The target is the endoribonuclease YoeB from an unclassified Synechococcus.

Target sequence: MWRLLFTKDAEKDMANLFSVAPSTRKKVLELLQTIQEDPRRPPYKALKGDLKGALSRRVNHKHRLVYEILPEEKLVKMIPALTHYGD

Starting nanobody, numbered sequentially rather than by an antibody scheme: QVQLQESGGGLVQPGGSLRLSCAASGFTVGDYDMSWVRQAPGEGREWVSYIDASGGDTYYADSVKGRFTIARDNVKNTLYLLMDSLKSDDTAVYYCARFSIVPVGPDWSLVEFVWGQGTQVTVSS

Backbone model:
């Protein structure tokens, strides 16, 4: 199992996502569980530009989870949505 | 230490009912987001229900909505899944899970899932 870490800003964005809708909250929980099991399991999108190296997964039509994999520590760093550009 | 133990599974006819229990130790169930997740033979895990810590708001997968009820009893420190109108498609191992975000220093928090061992539900037709 991978350890998932949030910055304080990412934690705040997660709390906002949990308040959007029941289906959004359910999807976020499913995605966090999937990332913790295997952060590279498709489907995902690899980001480019300033976020090169980060991965993105769709939560709903408006929101994505963005994260970096730190394989030497077996960690995943969850990144604030406001600092990323996913599609 | 933190532990979850599911019970109450078994063999039931279609249209029947079961109540699953998840006894918690090492923490108070009312303080955490709690979930029921199931896994059918040869399939991935499917999230079925969730109850949040704050207001006790509940959420259900479309496949179980109207038939399943999640509840908790803080006196017994137990999470429940009340399953009515069971179908063969409900056959699975059912797990309870605790979700939390735990501070690990001043700048970081850790996502934590704690899982039970699971209880088998079989709906035979």

Every structure and effect described here is a computational prediction, and no binding has been measured.

## Step 1: F99Y

With F99Y, in the binder's CDR3 loop, computed binding goes down sharply. Phe99 rests against the target's Phe18, Leu29 and Leu32, whereas the variant has no reliable pose. Tyrosine adds only a hydroxyl, but burying a polar group among hydrophobic side chains is probably costly. The starting design remains the baseline.

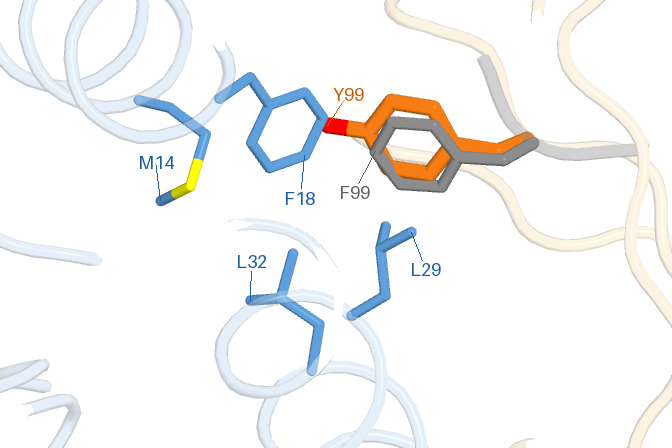
F99Y beside target Met14, Phe18, Leu29 and Leu32, with the old side chain gray, the new one orange and target residues blue. Throughout, dashed lines are the polar contacts of just the one model drawn; the text counts only contacts that most of the models share.

## Step 2: F99W

Tryptophan at the same position, F99W, also sends computed binding far down. The binder can no longer be placed with confidence. The target's hydrophobic patch may have room for a phenyl ring but not the larger indole, and Phe99 stays.

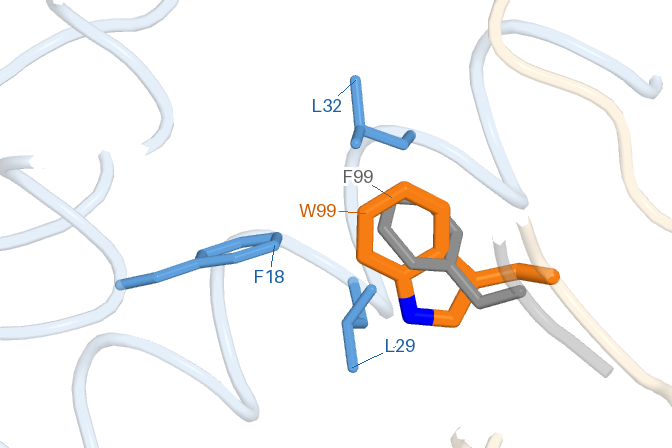
F99W with target Phe18, Leu29 and Leu32.

## Step 3: W108L and F113Y

Computed binding falls steeply when W108L and F113Y are made together in CDR3. In the baseline, Trp108 lies against target Leu5, Phe6, Thr7 and Lys77, and Phe113 against target Leu32 and Gln33. The variant's pose is uncertain. Losing a broad ring or adding a hydroxyl could each be responsible.

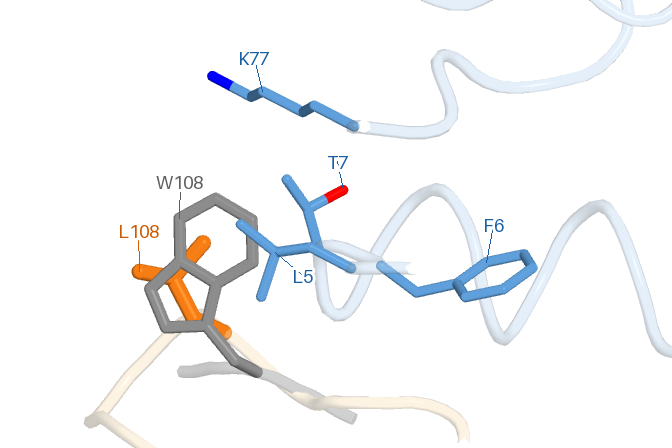
W108L with target Leu5, Phe6, Thr7 and Lys77.

## Step 4: V104P and P106D

The CDR3 pair V104P and P106D takes computed binding down a long way. Val104 only grazes target Leu5, as Pro106 does target Lys8, and the variant gives no dependable pose, so contacts do not explain the loss. Because proline restricts the backbone, moving it may reshape the loop.

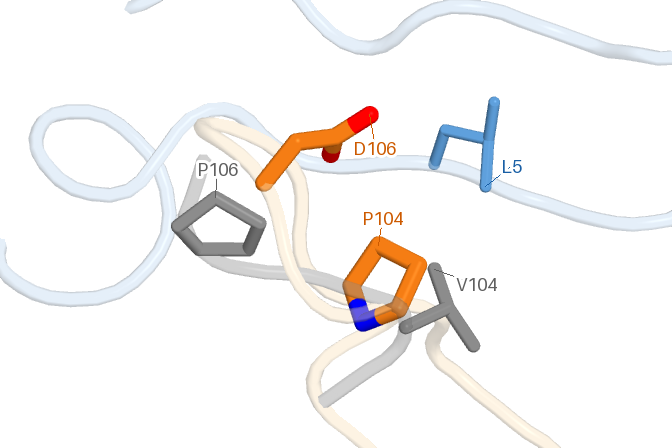
V104P and P106D with target Leu5.

## Step 5: D52L and F99R

Combining D52L in CDR2 with F99R in CDR3 lowers computed binding greatly. No trustworthy pose emerges. Leucine cannot replace the salt bridge from Asp52 to target Arg25, and arginine brings a charge where Phe99 meets hydrophobic target residues. Either could account for the drop.

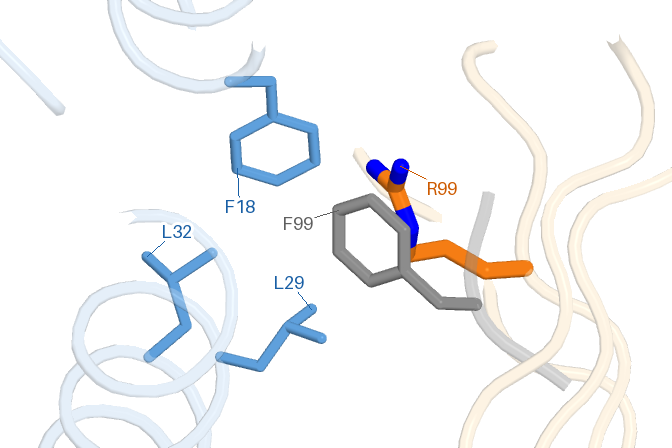
F99R with target Phe18, Leu29 and Leu32.

## Step 6: V111I

Computed binding goes down with the CDR3 substitution V111I. Val111 makes a backbone-to-backbone hydrogen bond with target Leu4 and nestles against Leu4 and Phe6. Isoleucine's contacts cannot be assigned reliably, but its extra carbon may crowd a spot where the backbones need to lie close.

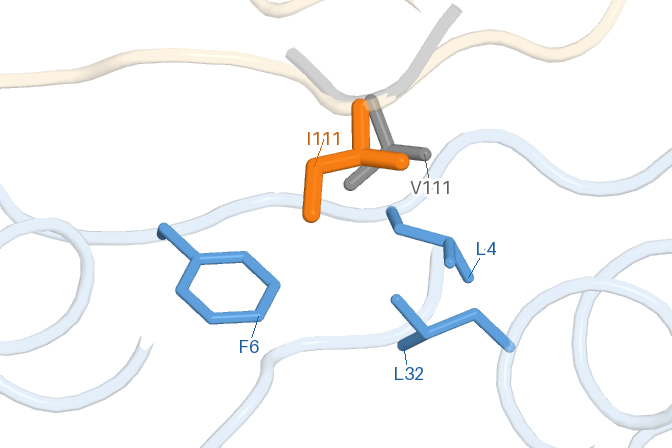
V111I with target Leu4, Phe6 and Leu32.

## Step 7: Y59D

Y59D, in CDR2, brings computed binding down. Tyr59 leans on target Pro22, while the variant's placement is unresolved. Aromatic rings sit well against proline, and a short, charged aspartate is probably a poor replacement. The baseline is still the starting design.

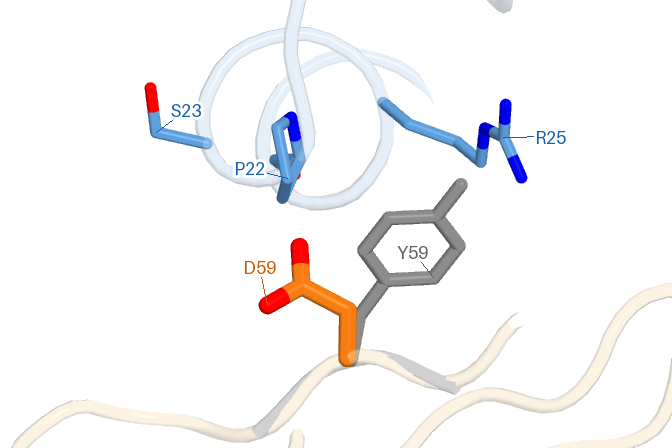
Y59D laid onto the earlier design's pose, with target Pro22, Ser23 and Arg25.

## Step 8: D57T

D57T, in CDR2, brings computed binding up. Asp57 has no consistent target contact, and Thr57 just brushes target Pro22. In the binder's framework, Trp47 gains a backbone hydrogen bond to target Glu30, while Arg45 loses its salt bridge with target Glu37.

So light a touch hardly explains the gain, although a neutral side chain may be easier to accommodate beside proline than a charged one. This variant becomes the baseline.

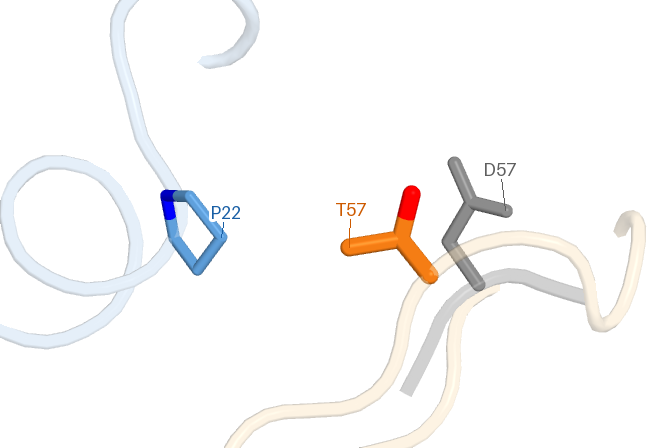
D57T with target Pro22.

## Step 9: D52E and Y59Q

With D52E and Y59Q together in CDR2, computed binding goes down heavily. Asp52 only skims target Arg25 in this baseline, and Glu52 forms a salt bridge with it. However, Tyr59 covers target Pro22, Ser23 and Lys26, whereas Gln59 scarcely reaches Pro22 and Lys26.

The binder's Asp33 also loses its own salt bridge to Arg25, and Trp47 loses its hydrogen bond to target Glu30 and its packing against target Gln33. The new salt bridge thus seems merely to replace another while packing suffers. Neither substitution can be blamed alone, and neither is kept.

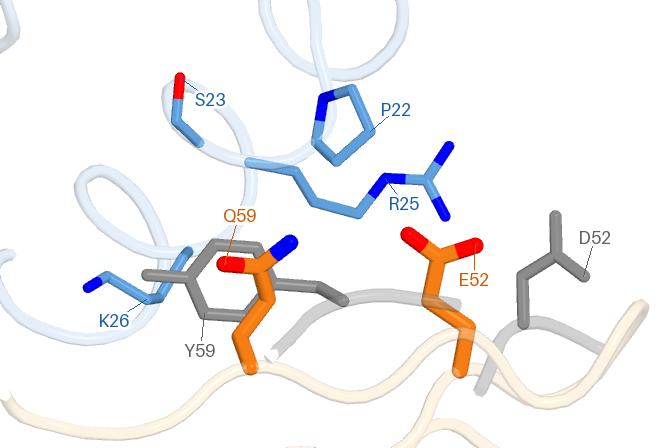
D52E and Y59Q with target Pro22, Ser23, Arg25 and Lys26.

## Step 10: I101L and W108F

Computed binding goes up when I101L and W108F are made together in CDR3. Ile101 contacts only target Glu11 in this baseline, while Leu101 also reaches target Phe6 and Met14. Phe108 keeps tryptophan's contacts with target Leu5 and Thr7 but gives up Phe6 and Lys77.

Leucine branches farther from the backbone than isoleucine, which may help it meet that hydrophobic surface, though the two effects are not separated. Both substitutions join D57T in the baseline.

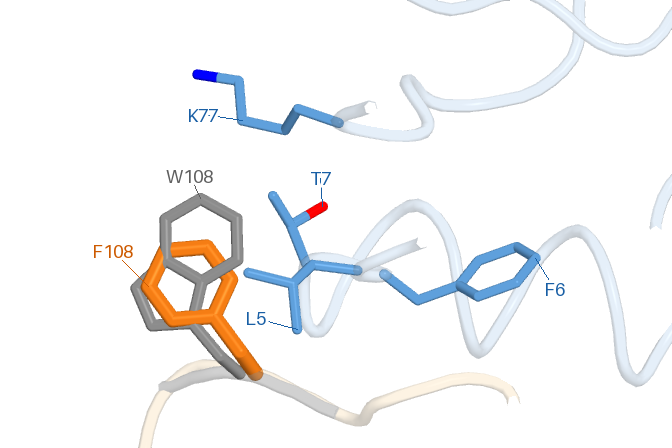
W108F with target Leu5, Phe6, Thr7 and Lys77.

## Step 11: T57W and S109V

T57W in CDR2 plus S109V in CDR3 drives computed binding far down. In the baseline, Thr57 now sits against target Pro22, and Ser109 pairs its backbone with that of target Phe6 while hydrogen bonding to target Glu11. The variant has no credible pose. Valine lacks serine's hydroxyl and tryptophan is much bulkier than threonine, so both may contribute.

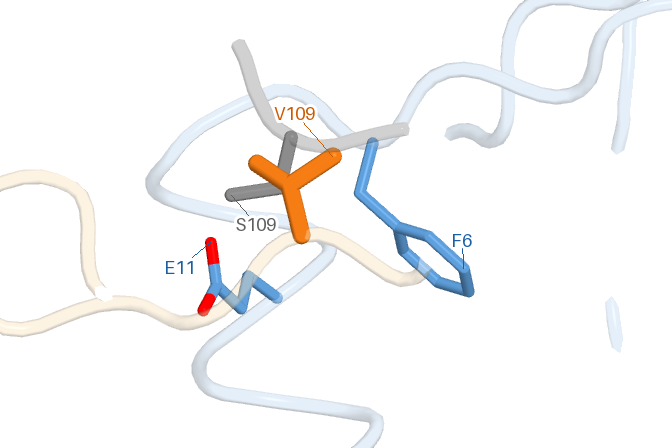
S109V laid onto the earlier design's pose, with target Phe6 and Glu11.

## Step 12: F108Y

F108Y leaves computed binding essentially level. Tyr108 contacts target Leu5 and Thr7 just as Phe108 does. This CDR3 site appears to tolerate a hydroxyl, unlike position 99, but gains nothing from it. The baseline keeps Phe108.

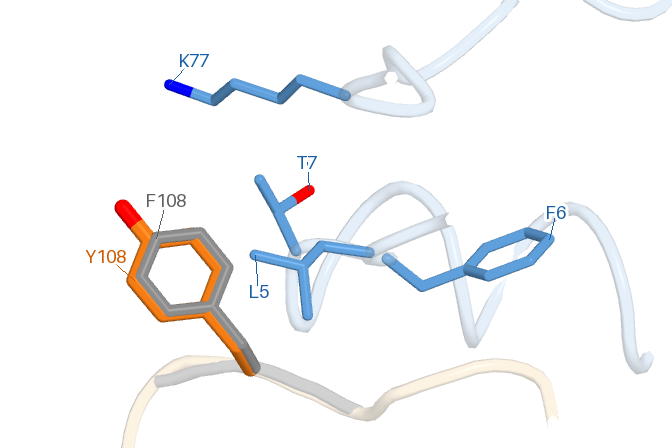
F108Y with target Leu5, Phe6, Thr7 and Lys77.

## Step 13: T57I and S109K

A large fall in computed binding follows T57I and S109K. The pose is too uncertain to show what replaces the contacts of Thr57 and Ser109. Lysine might look like a partner for target Glu11, but it may be too long for serine's place. A cost from Ile57 cannot be excluded.

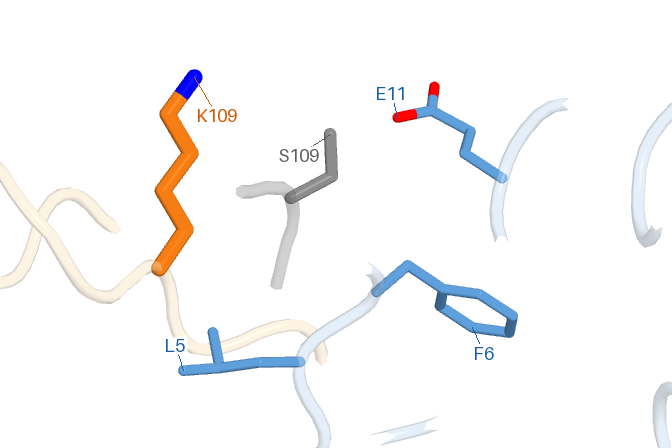
S109K laid onto the earlier design's pose, with target Leu5, Phe6 and Glu11.

## Step 14: L101R

Computed binding goes down sharply with L101R in CDR3. Leu101 fits against target Phe6, Glu11 and Met14, and the variant cannot be positioned reliably. Despite the nearby glutamate, the site seems to favor nonpolar packing over a long, charged side chain.

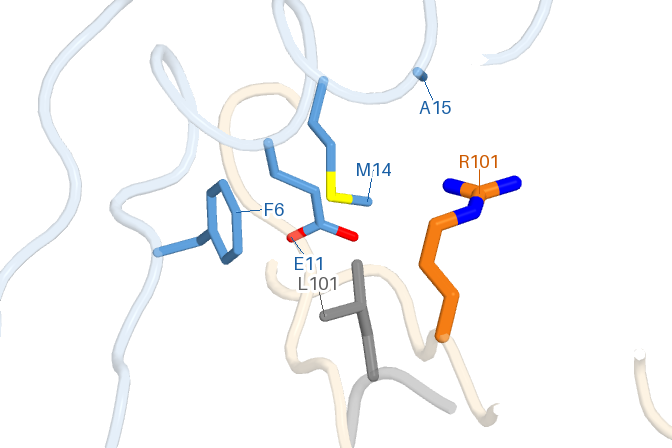
L101R laid onto the earlier design's pose, with target Phe6, Glu11, Met14 and Ala15.

## Step 15: S109W and V111L

Together, S109W and V111L cut computed binding severely. Both retain their backbone pairing with the target. Trp109 spreads over target Phe6, Thr7, Lys8 and Glu11 but lacks serine's hydrogen bond to Glu11. Leu111 still meets target Leu4, trades Phe6 for Leu32, and loses a backbone hydrogen bond to target Gln36.

Elsewhere, the binder's Tyr50 comes away from target Lys26, and Leu101 from target Glu11 and Met14. The added bulk may be prying neighboring contacts apart.

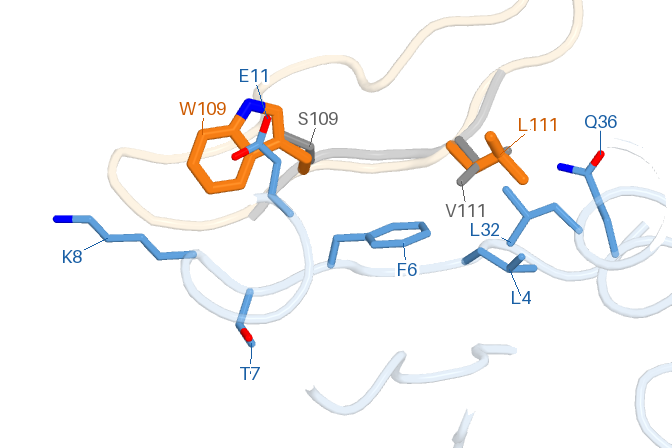
S109W and V111L with target Leu4, Phe6, Thr7, Lys8, Glu11, Leu32 and Gln36.

## Step 16: S109F

On its own, S109F takes computed binding far down. Phe109 keeps the backbone bond to target Phe6 and touches target Lys8, but the hydrogen bond to Glu11 disappears. This isolates position 109 and suggests, consistent with the paired substitutions, that serine's small size, its hydroxyl or both matter.

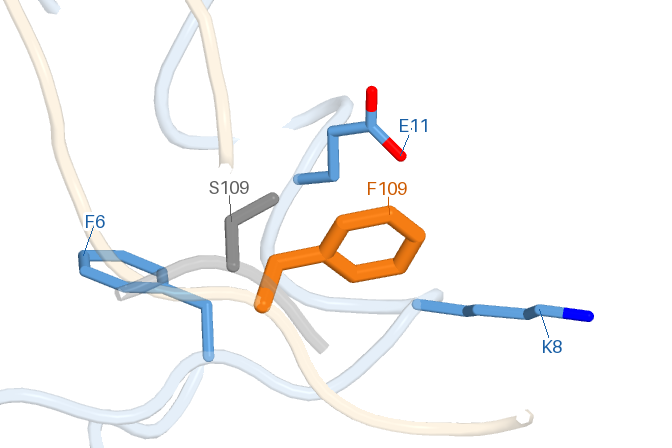
S109F with target Phe6, Lys8 and Glu11.

## The resulting design

The best design is the step 10 baseline, carrying D57T, I101L and W108F. Its computed binding is far above that of the start, and its interface is predicted with moderate confidence.

Final sequence: QVQLQESGGGLVQPGGSLRLSCAASGFTVGDYDMSWVRQAPGEGREWVSYIDASGGTTYYADSVKGRFTIARDNVKNTLYLLMDSLKSDDTAVYYCARFSLVPVGPDFSLVEFVWGQGTQVTVSS

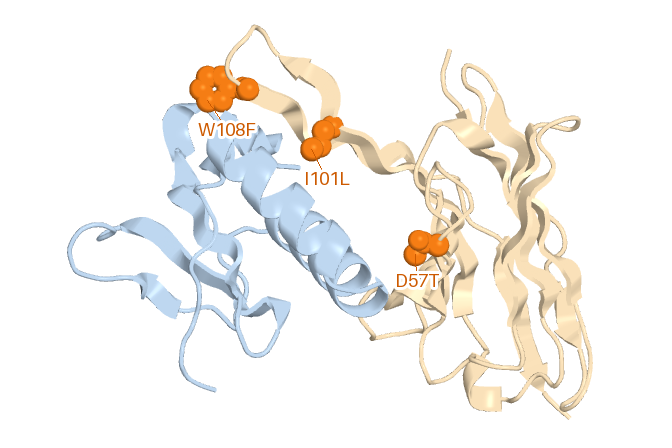
The whole final complex, with the target pale blue, the binder pale orange and the side chains changed by D57T, I101L and W108F as orange spheres.

The predictions favor a CDR3 that runs along the target's Arg3 to Thr7 strand, with binder Asp107, Ser109 and Val111 bonding backbone to backbone with target Lys8, Phe6 and Leu4. They prefer a small serine at 109, which also bonds to target Glu11, and a compact valine at 111. Binder Phe99, Leu101 and Phe113 supply hydrophobic packing against the target's helices, while position 108 accepts phenylalanine or tyrosine.

Around target Pro22, the predictions favor a neutral threonine at binder position 57 and an aromatic tyrosine at 59. Binder Trp47 and Tyr50 add packing, and Asp33 and Asp52 pair with target Arg25, though none of these is varied alone. The changes to avoid are extra bulk or polarity at 99, arginine at 101, aspartate at 59, larger side chains at 109 or 111, and shifting the loop's proline from 106 to 104.